The target is a bacterial YgjP-like metallopeptidase domain-containing protein.

Target sequence: MTPKKMNIKKDYNYNEFKAEVNRWVEKIKVRPRQLRIQAMKKKWASCSSQGRICFSTDLLKEPRDFQEYVIVHELLHLQIPNHGRLFKSLMSAYLPDWGNILKQRNTNLEREI

Starting nanobody, numbered sequentially along the chain: EVQLVESGGGLVQPGGSLRLSCAASGFTISDYLMAWFRQAPGKEREFVAESYGGYGPEYGASVVGRFTMSRDDSKNTVYLQMNSLRAEDTAVYYCAAARILWEPGEFDYWGQGTLVTVSS

Modelled complex:
Amino acid sequence: MTPKKMNIKKDYNYNEFKAEVNRWVEKIKVRPRQLRIQAMKKKWASCSSQGRICFSTDLLKEPRDFQEYVIVHELLHLQIPNHGRLFKSLMSAYLPDWGNILKQRNTNLEREI
Amino acid sequence: EVQLVESGGGLVQPGGSLRLSCAASGFTISDYLMAWFRQAPGKEREFVAESYGGYGPEYGASVVGRFTMSRDDSKNTVYLQMNSLRAEDTAVYYCAAARILWEPGEFDYWGQGTLVTVSS
């Protein structure tokens, strides 16, 4: 077990992930107050009512389509706090394949989106 | 060219009021997180206030209840109304702007500052 092992690729992928988030911020036209990437074990991301969004460092290791799903999901919460029909409609408009992205992940998901 | 130009600083007695302005050019403030910071002699720069889009403004603990930040998108200008001023409010006040803020305090653009002196 190597508990202090840092994924050296995080720094490499960090800027790419930030750029992807920034691109979606502009495309959806939302205005997060602040964005962060932190160690999180219970969730892939979180969004406060004050517009502060945090993404798990573990998300950077996941496939790009899943990263994109989590990004769009959290950014939409800046305007839509629940997962009703409007939220799902907007998800489908931005990421038409989002249902297949979730379907293809196995039951090994251990945390909420 | 992006510029932030603060104005409205000056000498004021304790208990008095001042209104600072920050005029922005080269970008539209409605798309930006706008903030006020201050730096007193010999101290680190301190967060004062921020305002962004549809969120309510937020304030530093030392100024909450006394200072009010507002914005006028038609003039591309933000304001800081400072009431009940105290000697410890003496500082150079800076306007700052960020499109997307990832790290606290790492704003994209900063003004040159305006001096506020609170003295008897």
């Amino acid at each position: 077990m190597t508990p202090k092992k840092m994924n050296i690729k995080k720094d490499y992928n960090y800027n790419e992930f930030k750029a992807e988030v920034n691109r979606w911020v502009e495309k959806i036209k939302v205005r997060p107050r602040q964005l962060r990437i932190q160690a999180m074990k219970k969730k892939w991301a979180s969004c406060s009512s004050q517009g502060r969004i945090c993404f798990s460092t573990d998300l950077l290791k996941e496939p790009r389509d899943f990263q994109e799903y989590v990004i769009v999901h959290e950014l939409l919460h800046l305007q839509i706090p629940n997962h009703g029909r409007l939220f799902k409609s907007l998800m489908s408009a931005y990421l038409p394949d989002w249902g297949n992205i979730l379907k293809q992940r196995n039951t090994n998901l251990e945390r909420e989106i | 060219e992006v510029q932030l130009v603060e104005s409205g600083g000056g000498l004021v007695q304790p208990g008095g009021s001042l209104r600072l302005s920050c005029a922005a050019s080269g970008f539209t403030i409605s798309d930006y997180l706008m903030a006020w910071f201050r730096q007193a002699p010999g101290k680190e720069r301190e967060f004062v206030a921020e305002s962004y889009g549809g969120y309510g403004p937020e304030y530093g603990a030392s100024v909450v209840g006394r200072f009010t930040m507002s914005r006028d998108d038609s003039k591309n200008t933000v304001y800081l109304q400072m009431n009940s001023l105290r000697a410890e409010d003496t500082a150079v006040y800076y306007c700052a702007a960020a499109r997307i803020l990832w790290e606290p305090g790492e704003f994209d653009y900063w003004g040159q500052g305006t001096l506020v002196t609170v003295s008897s």

All structures and binding effects here are computed predictions that only experiments could confirm.

Round 1 tries Glu58Arg in the nanobody's CDR2 loop, where the glutamate packs against the target's Arg33 and forms salt bridges with Arg33 and Arg52. Predicted binding is about the same, so the starting design remains the current lead. The new arginine puts a positive charge near target Arg33, and the binder's Glu50 loses its bridge to Arg52. These contacts don't explain why the reversal costs so little, but the charge pairing at position 58 appears dispensable.

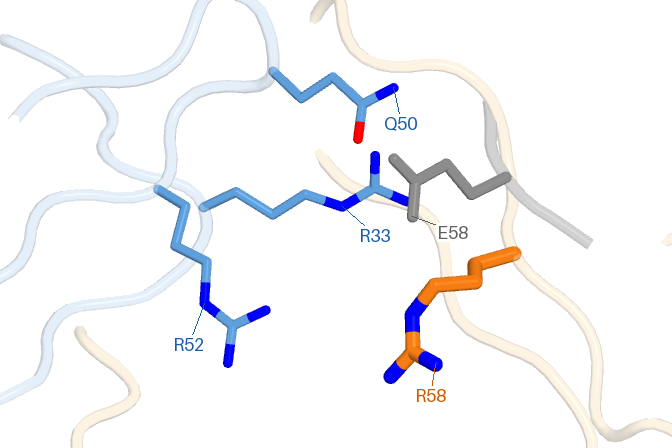
Glu58Arg beside target Arg33, Gln50 and Arg52, with the old side chain in gray, the new one in orange and target residues in blue. The close-ups each come from a single predicted structure, whose polar contacts are dashed; the text counts only contacts that most of the models share.

Round 2 moves to CDR3 with Arg99Met. The arginine forms a salt bridge with Glu26, on a helix of the target. The predicted effect is negative, and the variant has no reliable modelled position on the target. Methionine is long and flexible like arginine but uncharged, so a positive charge near Glu26 may be what is missing.

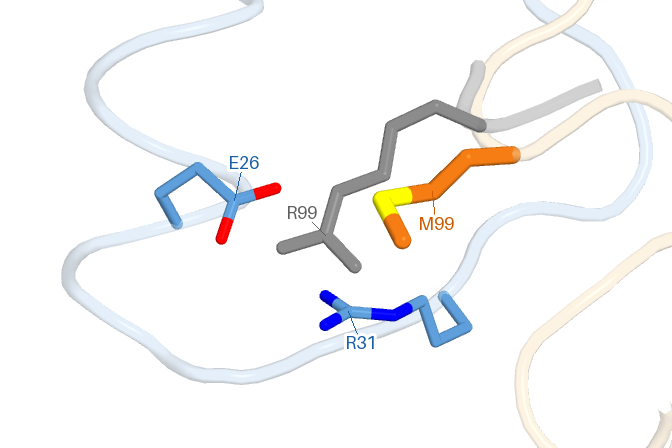
Arg99Met with target Glu26 and Arg31.

Round 3 pairs Leu33Tyr in CDR1 with Ile100Leu in CDR3. The binder's Leu33 only grazes the target's Arg33, while Ile100 rests against the target's Asn22, Val25 and Leu35. The pair comes out behind in the prediction. How this variant would sit on the target is uncertain, and this round alone cannot say which mutation is responsible.

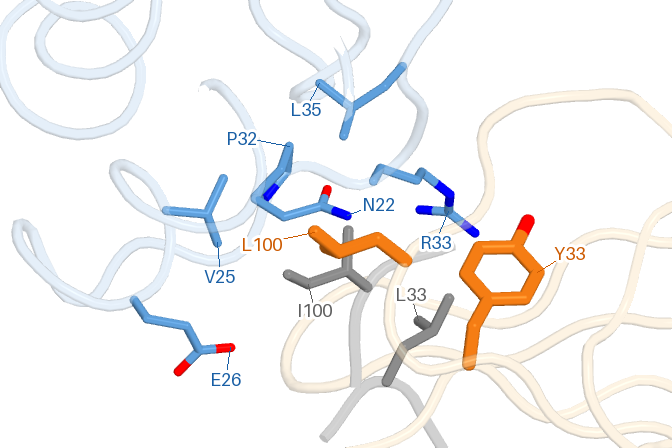
Leu33Tyr and Ile100Leu with target Asn22, Val25, Glu26, Pro32, Arg33 and Leu35.

In round 4 the mutation is Glu50Arg, at a CDR2 glutamate that makes salt bridges with the target's Arg33 and Arg52. Predicted affinity hardly moves, and the current lead stays. The new arginine lies near the like-charged Arg52 of the target, and the binder's Leu101 no longer packs on target Gln34. As at position 58, an attractive-looking charge pair proves replaceable. Perhaps the two glutamates cover for each other, or water weakens their attraction to the arginines.

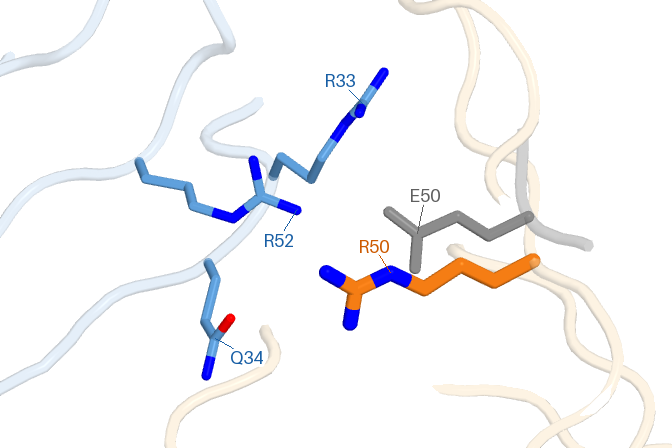
Glu50Arg with target Arg33, Gln34 and Arg52.

Round 5 tests Ile100Leu alone, changing the side chain that lies on the target's Asn22, Val25 and Leu35. The predicted effect is neutral, and the mutation is not kept. Leucine holds those contacts and also reaches target Pro32. Nearby, the binder's Trp102 picks up target Phe55, while Leu101 slips off Gln34. This largely hydrophobic spot seems to accept either isomer, which points to Leu33Tyr, alone or in combination, as the trouble in round 3.

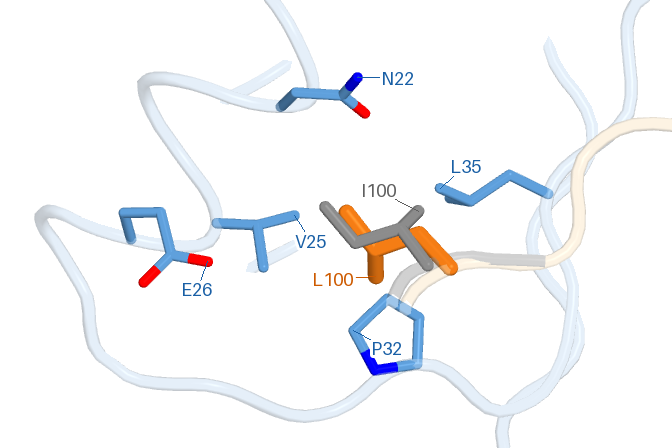
Ile100Leu with target Asn22, Val25, Glu26, Pro32 and Leu35.

Round 6 brings Tyr55His to CDR2. The tyrosine hydrogen-bonds to the backbone of the target's Arg31 and packs against its Arg33, Gln50 and Gly51. Predicted binding is weaker. Histidine makes no lasting contact with the target, and the binder's Tyr52 and Leu101 lose their packing on Pro32 and Gln34, respectively. The smaller, more polar ring probably cannot cover the surface that tyrosine does.

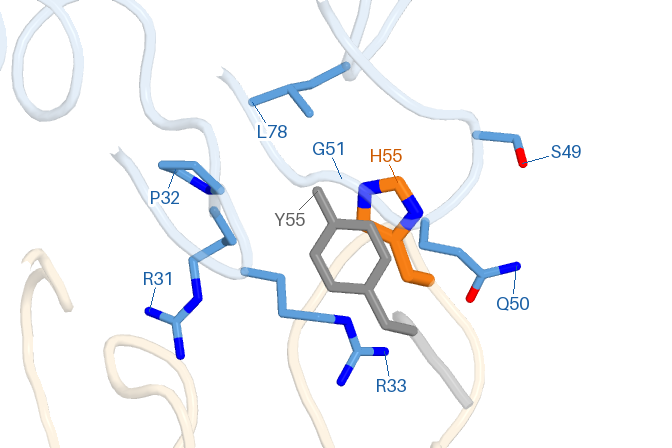
Tyr55His with target Arg31, Pro32, Arg33, Ser49, Gln50, Gly51 and Leu78.

Round 7 tries Ser30Gln in CDR1, where the serine is linked to the target's Arg31 by a backbone hydrogen bond. The variant comes out level with the current lead in the prediction and is set aside. Glutamine only brushes Arg31, so the original bond probably contributes little.

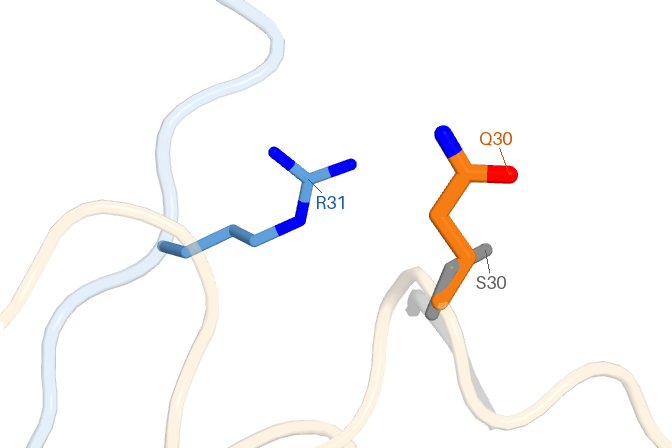
Ser30Gln with target Arg31.

Round 8 combines Leu101Phe and Glu103Asp in CDR3. Leu101 packs on the target's Gln34 and forms a backbone-to-backbone hydrogen bond with its Leu35, whereas Glu103 has only glancing contact with the target's Tyr14 and Gln34. Predicted affinity increases, and this double mutant becomes the current lead.

Phe101 keeps what leucine did. Asp103 packs on and hydrogen-bonds to Gln34, pairs its backbone with Leu35, and forms a salt bridge with target Arg36. The binder's Trp102 gains target Phe55, although Ile100 loses Leu35. A plausible reading is that the shorter acid lets CDR3 settle along the target's strand while phenylalanine offers a broader packing face. Because the mutations arrive together, neither can take the credit alone.

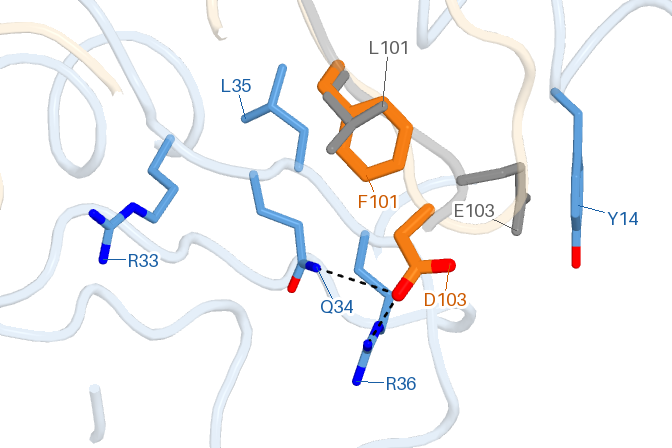
Leu101Phe and Glu103Asp with target Tyr14, Arg33, Gln34, Leu35 and Arg36.

Round 9 makes Tyr52Asp and Trp102Val. The binder's Tyr52 lies against the target's Arg31, Pro32 and Arg33. Trp102 sits between the target's helix and strands, touching Lys18, Val21, Leu35, Arg36, Ile37 and Phe55 and hydrogen-bonding to Asn22. The predicted effect is strongly negative, and no dependable binding arrangement emerges. Both mutations swap an aromatic ring for something much smaller, so lost packing is the likely cause, though their shares cannot be separated.

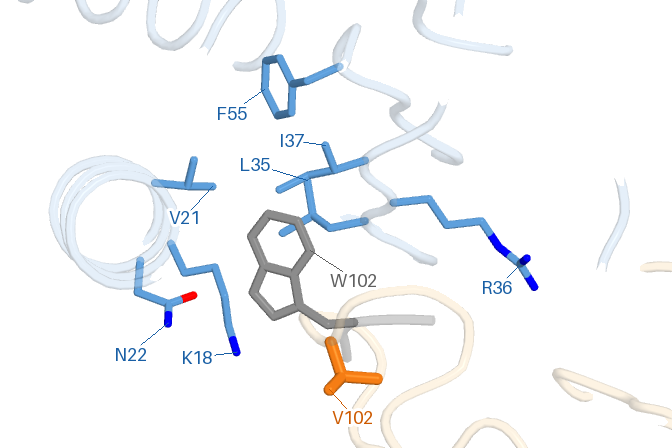
Trp102Val with target Lys18, Val21, Asn22, Leu35, Arg36, Ile37 and Phe55.

Round 10 tests Phe101Asp, at the residue that packs on target Gln34 and pairs its backbone with Leu35. Predicted affinity decreases sharply, and the model cannot place the nanobody with any certainty. Aspartate has the same backbone groups to offer, so the side chain evidently matters too. A small, charged group is probably a poor substitute for the nonpolar bulk of leucine or phenylalanine, even with target arginines close by.

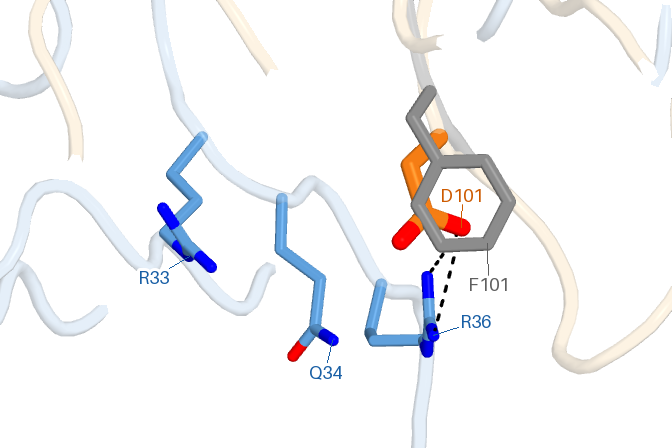
Phe101Asp with target Arg33, Gln34 and Arg36.

Round 11 returns to CDR2 with Gly56Asp. The glycine makes a backbone hydrogen bond to the target's Arg33. This variant comes out ahead in the prediction and takes over as the current lead. Asp56 keeps that bond and adds a backbone hydrogen bond involving target Gln50. It forms no salt bridge, but its charge may suit the arginine-rich surroundings, and replacing a flexible glycine may steady the loop.

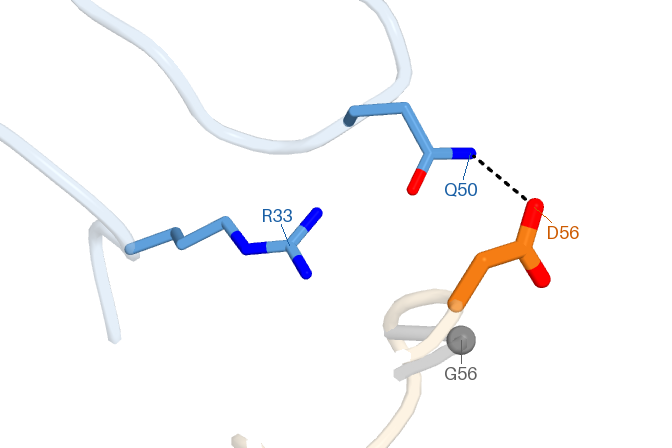
Gly56Asp with target Arg33 and Gln50.

Round 12 joins Arg99Asn with Trp102Gln. Arg99 is the salt-bridge partner of target Glu26, and Trp102 fills the patch around the target's Val21, Leu35 and Ile37 while hydrogen-bonding to Asn22. Predicted binding is much weaker, with no trustworthy model of the complex. Both amides can make hydrogen bonds, but asparagine lacks the charge and glutamine lacks the broad nonpolar face. Either loss could contribute.

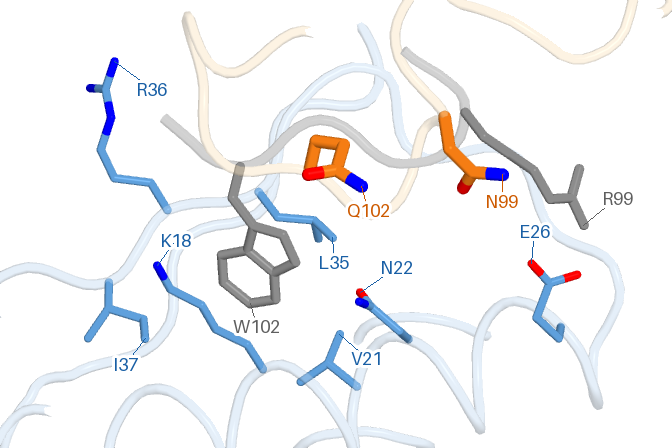
Arg99Asn and Trp102Gln, laid onto the earlier design's pose, with target Lys18, Val21, Asn22, Glu26, Leu35, Arg36 and Ile37.

Round 13 changes only the tryptophan, with Trp102Ile, at the same patch between the target's helix and strands. The variant falls far behind in the prediction and again finds no well-defined place on the target. This time the loss can be assigned to position 102, and it suggests that being hydrophobic is not enough. Isoleucine, like valine and glutamine, is probably too small to span the site, and it has nothing to replace the hydrogen bond to target Asn22.

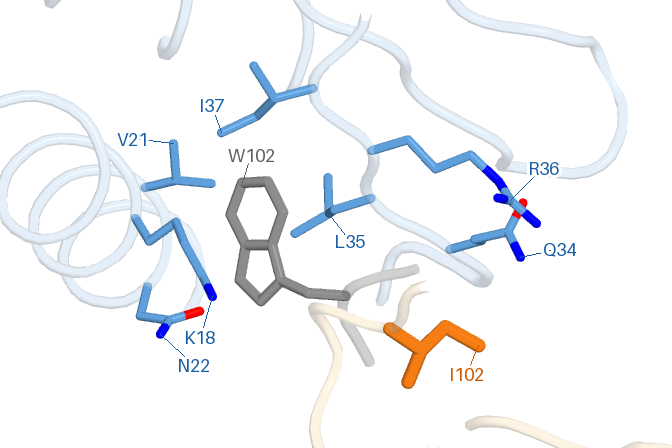
Trp102Ile with target Lys18, Val21, Asn22, Gln34, Leu35, Arg36 and Ile37.

Round 14 tries Phe101Ser, replacing the ring that rests on target Gln34 beside the backbone pairing with Leu35. Predicted affinity decreases. Serine keeps the Leu35 bond but not the packing, and the loop's contacts shift. The binder's Ser101 and Trp102 make backbone hydrogen bonds with target Arg36, and Pro104 packs against it. Asp103 gains a salt bridge with target Lys18 but lets go of Gln34 and Leu35. The new contacts apparently fail to make up for the old, and a bulky side chain at 101 may be what holds CDR3 in line with the strand.

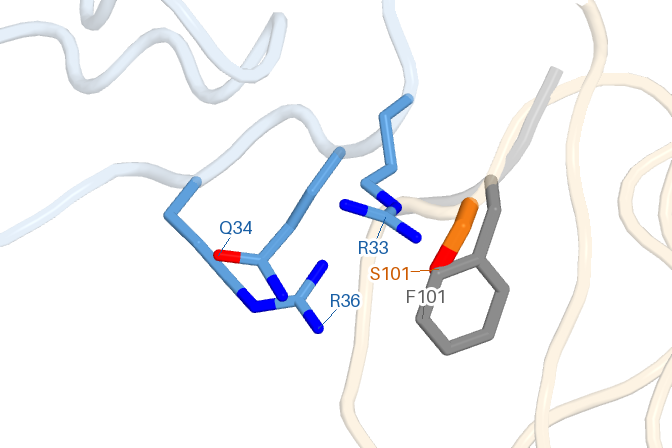
Phe101Ser with target Arg33, Gln34 and Arg36.

Round 15 pairs Pro57Glu with Arg99Lys. The binder's Pro57 makes only slight contact with target Arg33, while Arg99 holds the salt bridge to Glu26. Predicted binding is essentially unchanged, and neither mutation is carried forward. Glu57 is as marginal as the proline, Lys99 has no persistent contact with the target, and the binder's Gly53 gains a backbone hydrogen bond to Arg31. Since methionine at 99 fared worse, positive charge may matter more than a fixed salt bridge, although Pro57Glu could be masking a cost.

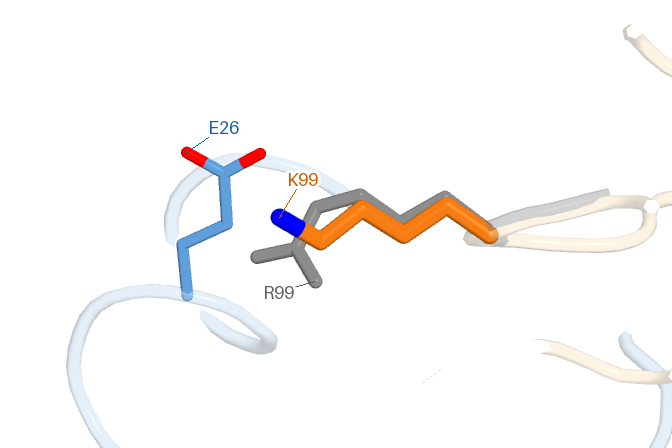
Arg99Lys with target Glu26.

Round 16 makes Asp31Thr in CDR1, where the aspartate forms a salt bridge with the target's Arg31. The predicted effect is negative. Threonine scarcely reaches that arginine, and the binder's Asp56 loses its bond with target Gln50. Unlike the glutamates at 50 and 58, this acid seems to earn its place, perhaps because it is the main charge partner for Arg31.

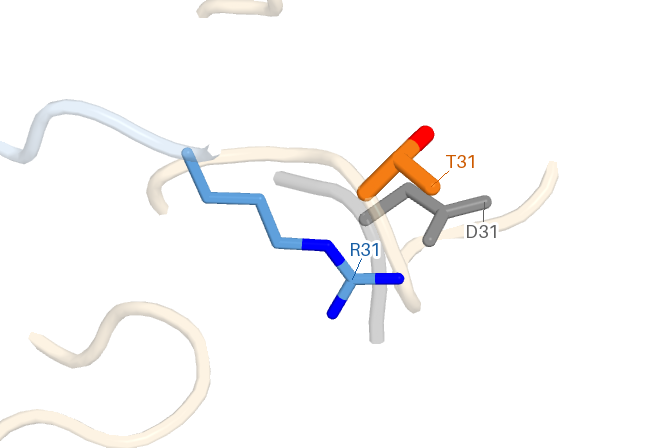
Asp31Thr with target Arg31.

Round 17 tests Tyr52Phe, removing the hydroxyl from the ring that lies on the target's Arg31, Pro32 and Arg33. Predicted binding is stronger, making this the current lead. Phenylalanine packs against the same residues, while the binder's Tyr55 loses its hydrogen bond to the Arg31 backbone. The contacts don't account for the gain. One possibility is that the hydroxyl at 52 was shedding water without finding a good partner in return.

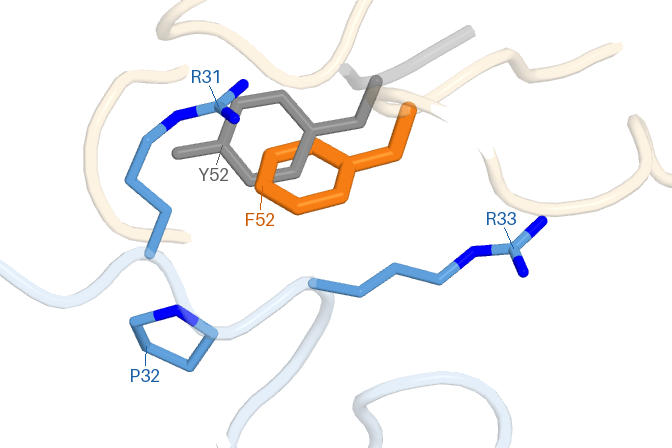
Tyr52Phe with target Arg31, Pro32 and Arg33.

Round 18 tries Tyr55Asp, at the tyrosine that now simply packs on the target's Arg33, Gln50 and Gly51. The variant comes out far behind in the prediction. Asp55 forms a salt bridge with Arg33, as does the binder's Glu58, but the ring's packing is gone and Asp56 loses its backbone bond to that arginine. Taken with the histidine result, this suggests that position 55 needs a broad aromatic surface more than a complementary charge.

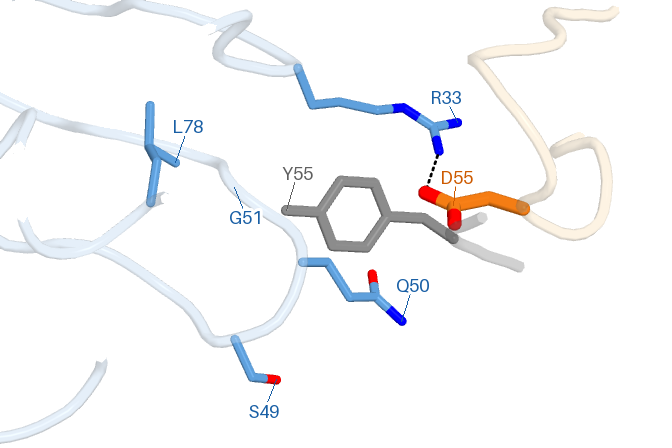
Tyr55Asp with target Arg33, Ser49, Gln50, Gly51 and Leu78.

The best design overall is the one from round 17, carrying Tyr52Phe, Gly56Asp, Leu101Phe and Glu103Asp. Its predicted binding is much stronger than the starting nanobody's, and its modelled interface is well defined.

Final sequence: EVQLVESGGGLVQPGGSLRLSCAASGFTISDYLMAWFRQAPGKEREFVAESFGGYDPEYGASVVGRFTMSRDDSKNTVYLQMNSLRAEDTAVYYCAAARIFWDPGEFDYWGQGTLVTVSS

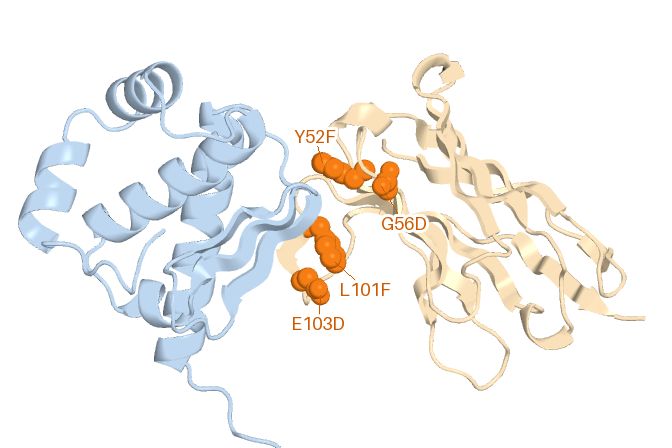
The final complex, with the target in pale blue, the nanobody in pale orange and the side chains that differ from the start as orange spheres.

The predictions favor a binder whose CDR3 runs along the target's strand from Gln34 to Arg36 and places Trp102 in the patch around the target's Val21, Leu35, Ile37 and Phe55. Beside the tryptophan, they favor a bulky nonpolar residue at 101 and aspartate at 103, best as the pair Phe101 and Asp103, both with their backbones bonded to target Leu35. Position 100 accepts isoleucine or leucine, and position 99 appears to need a positive charge near target Glu26.

Against the target's Arg31 to Arg33 stretch, the predictions favor aromatic packing from the binder's Phe52 and Tyr55, supported by aspartate at 56. Binder Asp31 is also worth keeping, although its salt bridge is not among the final model's main contacts. Binder positions 30, 50 and 58 each tolerate the substitution tried. The changes to avoid are shrinking Trp102, putting small polar residues at 55 or 101, neutralizing 31 or 99, and probably placing tyrosine at binder position 33. Although this face of the target is rich in arginine, the predictions never reward trading an aromatic ring for an acid.